Binder design against the sulfurtransferase subunit TusC

The target is TusC, a sulfurtransferase complex subunit from Pseudomonadota, and the binder is an 82-residue minibinder.

Target sequence: MQRKKILFVFRRAPFDGNRPSELLDAAMMAAAFGQEVELAFLDDGVFLFSADPQTMKGQFDELGDSDIDHIWVERDSLVERRLTLPAGPLPLDLLDRSELTRIIAGADAVVSG

Starting binder: SPPPVLVSSPDLITAGLKGFSDDELREILAEARRIRRAIARALARGEPPDLERFRPFRDPARVDAKLERIERFIVERLARSA

Backbone model:
Amino acid sequence: MQRKKILFVFRRAPFDGNRPSELLDAAMMAAAFGQEVELAFLDDGVFLFSADPQTMKGQFDELGDSDIDHIWVERDSLVERRLTLPAGPLPLDLLDRSELTRIIAGADAVVSG
Amino acid sequence: SPPPVLVSSPDLITAGLKGFSDDELREILAEARRIRRAIARALARGEPPDLERFRPFRDPARVDAKLERIERFIVERLARSA
């Protein structure tokens, strides 16, 4: 089976009652099956980096051990919310809206929670 | 390459599968069943299953539960595409 490029898009904050932990599990499972997996954080999803450390239940540590190819963060989403990227071991890359559009167009599938 | 498939699903574990062909889904199903049998066999022997490819997940029961949901989705999908 050929690898598919699957983009998982995190748009919801944890305080909305819909936890992004299920979406992250889906991404890590797809990577475990050998797919090319990328993550994008935009809109309220950028609050996940500023949330209480227990919000993601240690899944950012699990993410560091997974075969995720890229983790993108939309710059405008951070600026609009007056947030900055946290320092840490995850390789987070900033992109603008036009770069995000190209990433979406290049994916075989886009999954959003 | 084909245009991206936009997927939204209340069951997020299976959301990424909606973009796969029936033949690809049959391959995934066979793999999921093989892994689940291996987990069951190891646990029946009192041995830890080999989950290196699922190393972000520490608990074999958590992996098995996710594989069961994937299997159910694929079986139902293939039954409808007759």

The site on the target includes a strand around V110, a helix running from acidic E22 and D25 to hydrophobic M29 and F33, the N-terminal residues, and an acidic stretch around E62. All structures and outcomes here are computed predictions, and real binding may differ. Replacements are always in the binder, and each variant is built on and compared with the running best, initially the starting binder.

Problem 1. V7 makes backbone hydrogen bonds with target V110 and S112, loop residue L12 packs on target E22, L23 and G113, and R55 bonds to target D65 and D67. What is the expected affinity change for V7K, L12Y and R55V together? Solution. None to speak of, so the running best stays. K7 loses steady contact and the strand pairing frays, while V55 only rests on target D65. Y12 additionally reaches target R19, which may offset these losses.

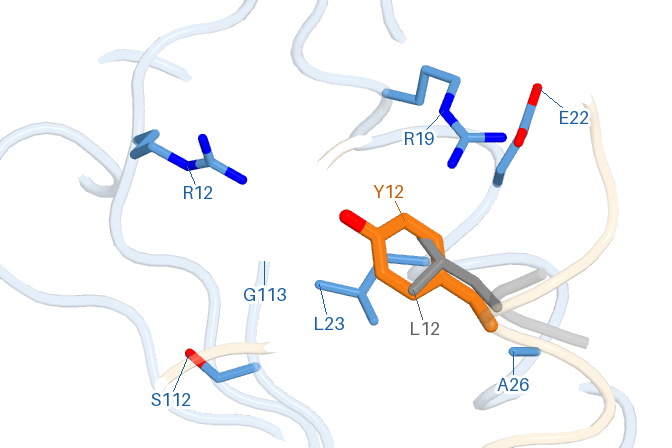
L12Y near target R19, E22 and L23, with the old side chain gray, the new one orange and target residues blue. Here and below, any dashes link polar atoms that lie close in one sampled model; the text goes by what most predictions agree on, which may be fewer bonds.

Problem 2. A15 grazes target V111, while in the second helix E27 hydrogen-bonds to the backbone of target M1 and E31 lies against target F33. If we make A15Q, E27Q and E31L, do we lose predicted affinity? Solution. Yes, it falls, and the variant is dropped. Q15 and L31 pack on target V111 and F33 respectively, but Q27 loses the hydrogen bond and binder V5 unpairs from the target strand. These lost bonds may outweigh the packing.

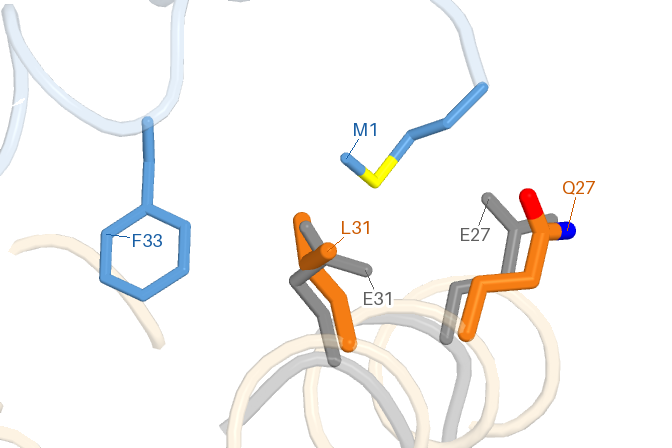
E27Q and E31L beside target M1 and F33.

Problem 3. Loop residue I13 packs on target A26. In what direction, if any, would I13V move predicted binding? Solution. Downward, so isoleucine stays. Valine is one carbon shorter and hardly reaches target A26. In this setting, the extra reach probably matters against so small a partner.

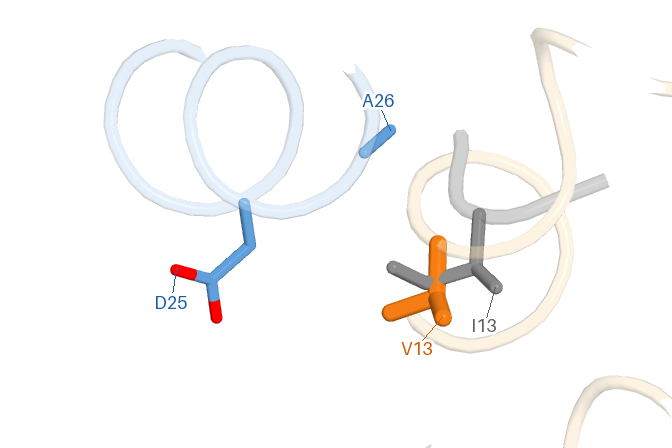
I13V beside target D25 and A26.

Problem 4. V5 pairs with the backbone of target D108 and V110, F20 nestles among target M1, K4, I6 and Q35, and R55 forms a salt bridge with target D67. Does modelled binding survive V5I, F20L and R55K intact? Solution. No, it weakens, and none is kept. I5 loses its pairing, L20 retains only target K4, and K55 finds no steady partner. Any of these could be responsible.

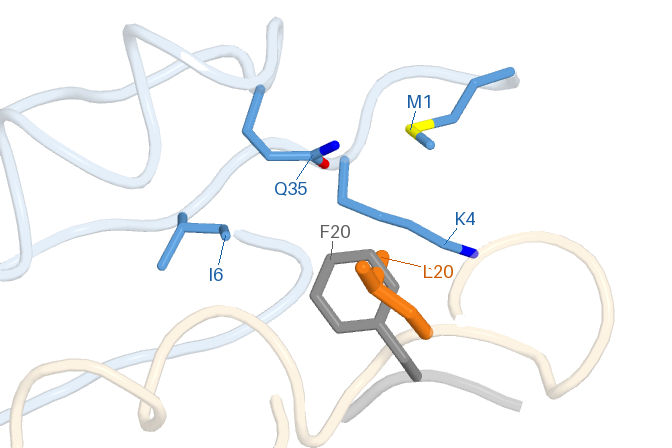
F20L among target M1, K4, I6 and Q35.

Problem 5. Strand residue V7 pairs with target V110 and S112. Is V7I tolerated without loss of predicted affinity? Solution. Yes, with affinity essentially unchanged, and valine stays. I7 preserves the backbone bonds, as suits a strand-favoring side chain, and adds packing on target V111 to no evident benefit.

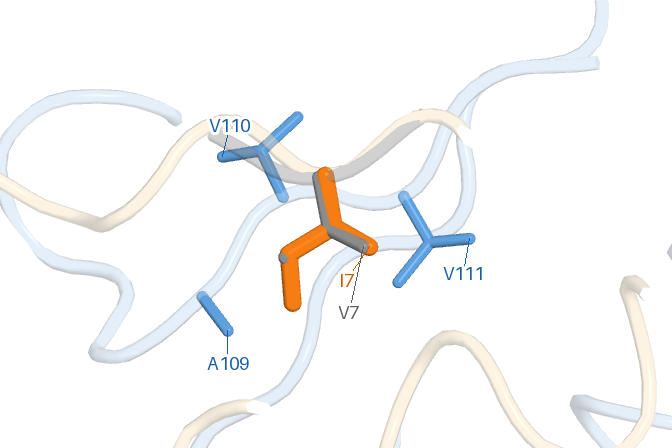
V7I alongside target A109, V110 and V111.

Problem 6. In the third helix, R62 forms salt bridges with target D25 and E62, while K66 pairs with target D25 and packs on target M29. What is the expected affinity change for R62K with K66R? Solution. A decrease, so the swap is discarded. R66 keeps both partners, but K62 holds neither. Arginine's broad charged tip may span the acids better from position 62, though neither replacement is tried alone.

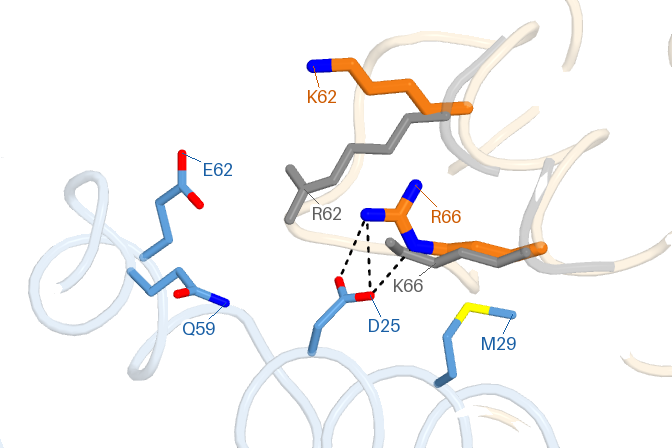
R62K and K66R near target D25, M29 and E62.

Problem 7. Strand residue L6 packs on target V110, and F20 sits against target M1, K4, I6 and Q35. If we make L6D and F20W, do we lose predicted affinity? Solution. Yes, and the running best stands. D6 loses contact, neighboring V5 loses its backbone bonds, and W20 no longer touches target M1. Aspartate suits neither a strand nor a hydrophobic partner, making it a plausible cause, but tryptophan may contribute.

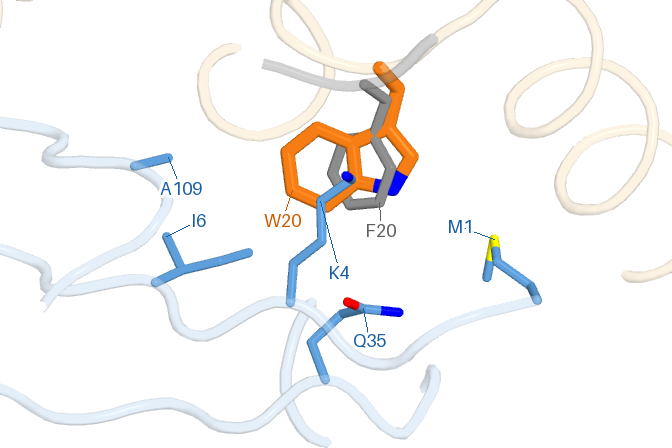
F20W among target M1, K4, I6 and Q35.

Problem 8. L6 rests on target V110, E24 forms a salt bridge with target K4, and loop residue F54 packs on target M29, A32 and F33. In what direction, if any, would L6V, E24Q and F54D move predicted binding? Solution. Sharply downward, and all are discarded. No reliable bound arrangement emerges, so new contacts cannot be read. Placing a charge against a hydrophobic patch is a likely problem, possibly compounded by the neutralized E24 and shortened L6.

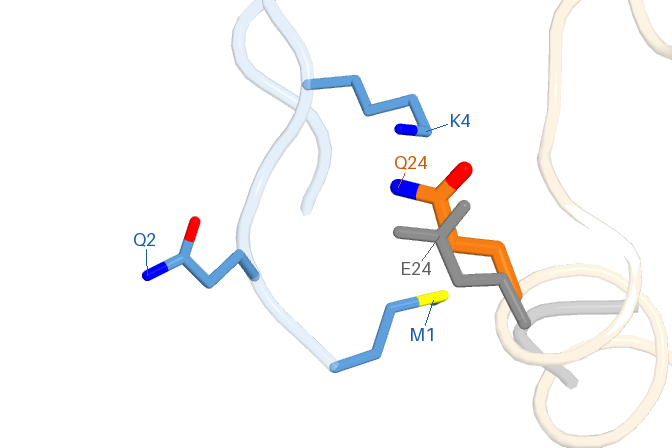
E24Q overlaid on the running best's pose, near target M1, Q2 and K4.

Problem 9. V5 hydrogen-bonds to the backbone of target D108 and V110, and F54 covers target M29, A32 and F33. Does modelled binding survive V5L and F54I intact? Solution. Yes, and it improves greatly, making this the running best. L5 keeps the pairing and adds packing on target A109, while I54 retains the hydrophobic patch. Elsewhere, binder R58 engages target D61 and E62. The added contacts plausibly explain the gain, which cannot be assigned to either replacement alone.

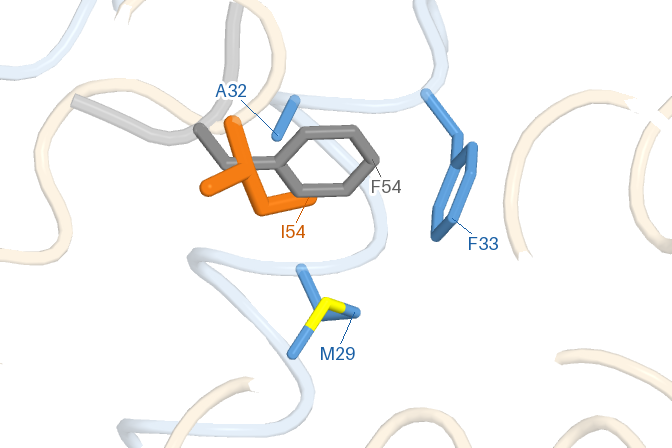
F54I against target M29, A32 and F33.

Problem 10. V7, now two residues from L5, still pairs with target V110 and S112. Is V7I tolerated here without loss of predicted affinity? Solution. No, affinity is lost, and valine stays. I7 loses the pairing and only brushes target V110, and the salt bridge from binder E24 to target K4 disappears. The same replacement was neutral earlier, so its effect seems to depend on its surroundings.

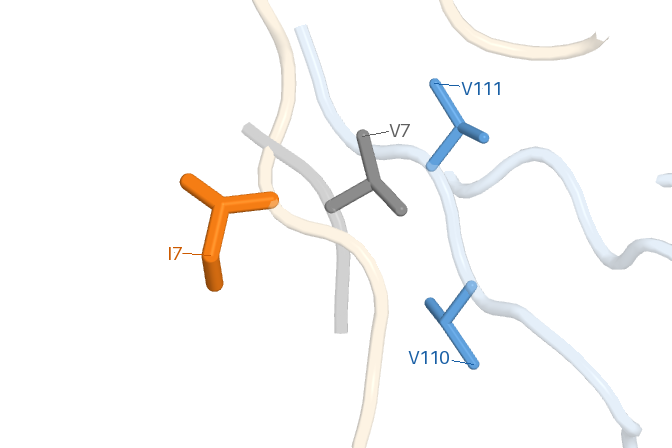
V7I beside target V110 and V111.

Problem 11. Loop residue R58 packs on target D61 and E62, makes a backbone hydrogen bond with the latter, and forms a salt bridge with target D65. What is the expected affinity change for R58P? Solution. A large decrease, so arginine stays. The binder has no dependable modelled placement. Proline removes the positive charge facing these acids, lacks a backbone NH and restricts the loop, any of which could matter.

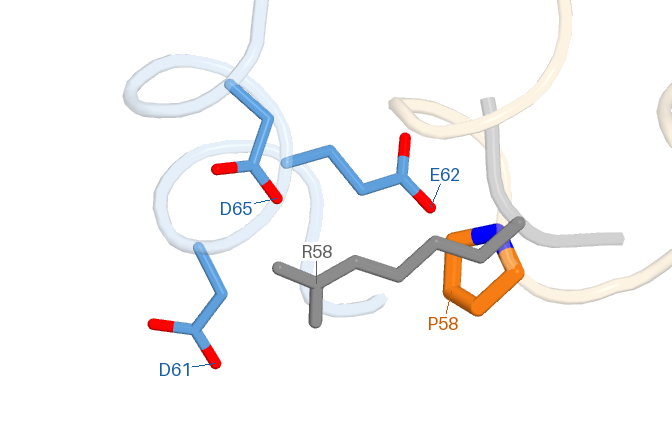
R58P near target D61, E62 and D65.

Problem 12. G19, in the first helix, lightly touches target K4. If we make G19A, do we lose predicted affinity? Solution. No, we gain it, and this becomes the running best. A19 only grazes target K4 and A109, so its own contacts explain little. Elsewhere, binder I13 gains target E22 and binder A32 gains target F33. Alanine favors helices more than glycine does and may steady this segment.

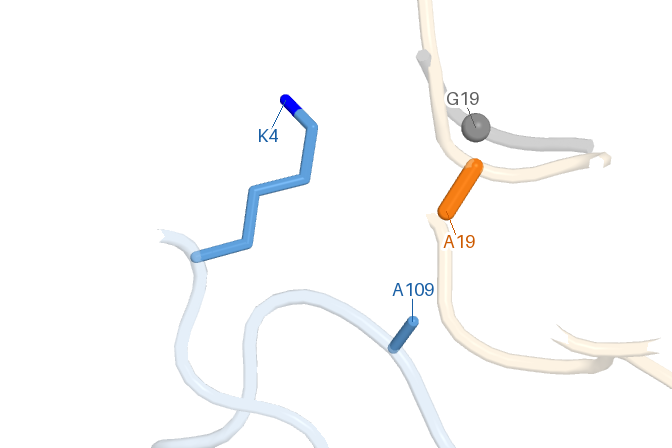
G19A near target K4 and A109.

Problem 13. I54 packs on target A32 and F33, and F57, in the same loop, on target D25, M28 and M29. In what direction, if any, would I54L and F57Y move predicted binding? Solution. Steeply downward, and neither is kept. Y57 gains hydrogen bonds to target D25 and M29, but L54 loses target F33 and binder I13 loses target E22 and D25. The new bonds may not repay the cost of burying a hydroxyl and disturbing the packing.

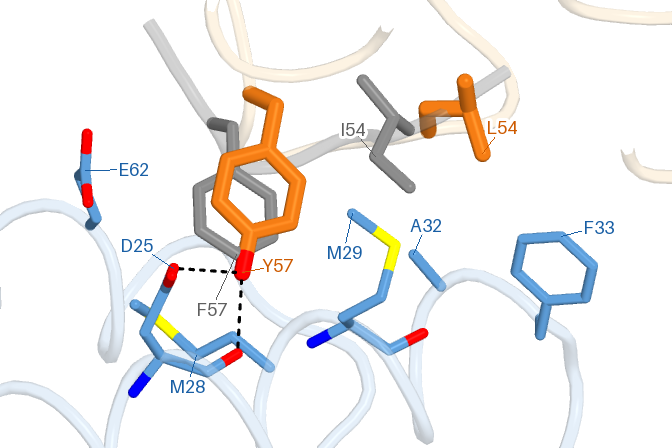
I54L and F57Y near target D25, M28, M29, A32 and F33.

Problem 14. L5 pairs with target V110, loop residue S8 skims target S112, and F20 packs on target M1, K4, I6 and Q35. Does modelled binding survive L5F, S8H and F20H intact? Solution. No, it weakens, and the running best stands. F5 remains paired, but H8 has no steady partner and H20 keeps only target Q35. The smaller, more polar ring at position 20 is a likely contributor.

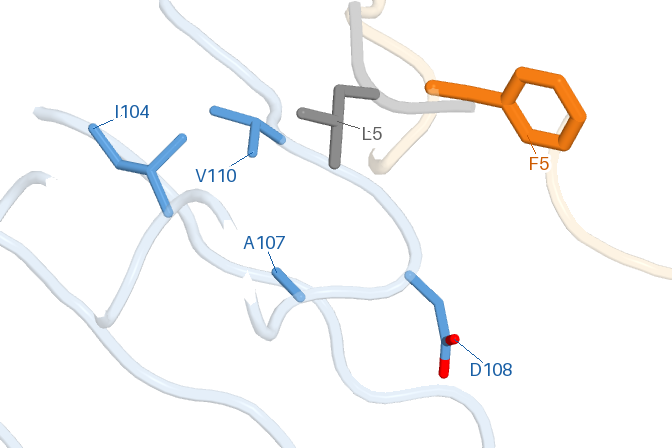
L5F near target I104, A107, D108 and V110.

Problem 15. G16, in the first helix, grazes target V111, I54 packs on target A32 and F33, and V63, in the third helix, brushes target M29. Are G16P, I54F and V63L tolerated without loss of predicted affinity? Solution. Yes, and affinity even improves, so all are carried forward. P16 packs on target F8 and V111, F54 keeps the same partners, and L63 still makes little contact. Binder R55 loses its bonds to target D65 and D67. Proline's new hydrophobic packing is a plausible, unisolated source of the gain.

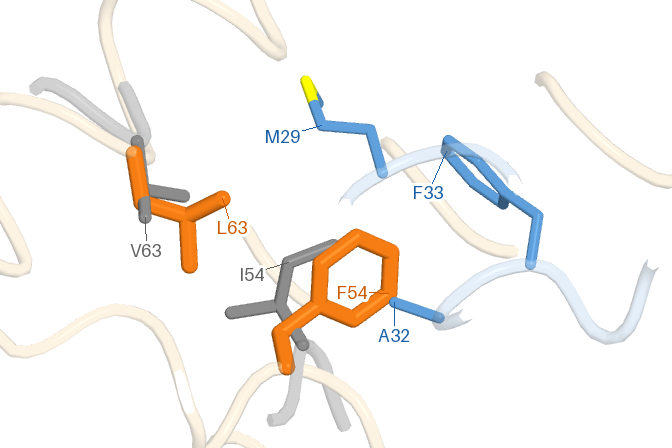
I54F and V63L near target M29, A32 and F33.

Problem 16. V7 pairs with target V110 and packs on target V111, while I13 lies on target E22, D25 and A26. What is the expected affinity change for V7I with I13V? Solution. Essentially none, so the running best stays. I7 keeps the same contacts, and V13 packs on target E22 and M29. Binder P16 now reaches target A26, perhaps covering the gap that I13V left earlier.

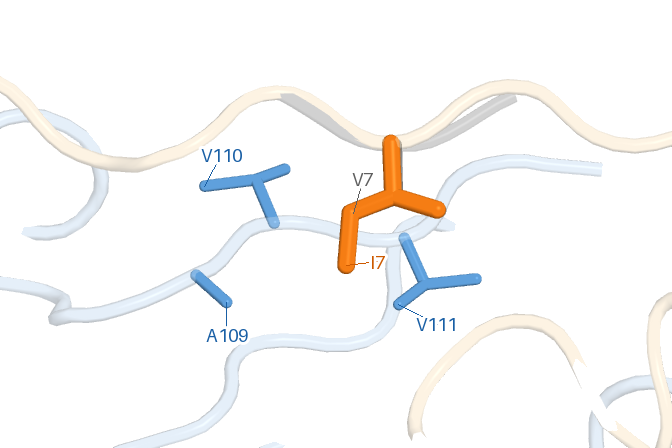
V7I alongside target A109, V110 and V111.

The best design overall is variant 15, predicted to bind far better than the start. It carries V5L, G16P, G19A and V63L, with position 54 back to phenylalanine.

Final binder: SPPPLLVSSPDLITAPLKAFSDDELREILAEARRIRRAIARALARGEPPDLERFRPFRDPARLDAKLERIERFIVERLARSA

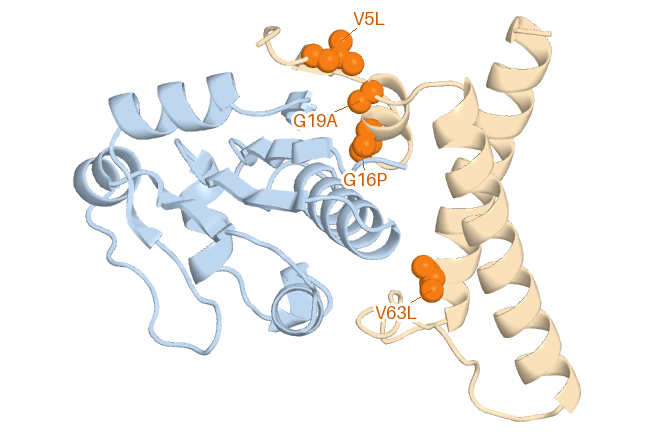
The final complex, with the target pale blue, the binder pale orange and side chains that differ from the start as orange spheres.

For this target, the predictions favor a binder strand paired with target D108 and V110, carrying hydrophobic L5, L6 and V7. They favor hydrophobic L12, I13 and P16 nearby, helix-forming A19, and F20 against the target's N-terminal region, with acidic E24 and E27 meeting target K4 and M1. The target's M28, M29, A32 and F33 patch suits phenylalanine or isoleucine at binder position 54 and phenylalanine at 57. Its acids, including D25, D61 and D65, suit binder R58, R62 and K66.

The predictions disfavor proline at binder position 58. With less certainty, because these replacements came in groups, they disfavor aspartate at 6 or 54, I54L with F57Y, swapping R62 and K66, and leucine, tryptophan or histidine at 20. Even conservative replacements at 7 and 13 need checking in each new setting.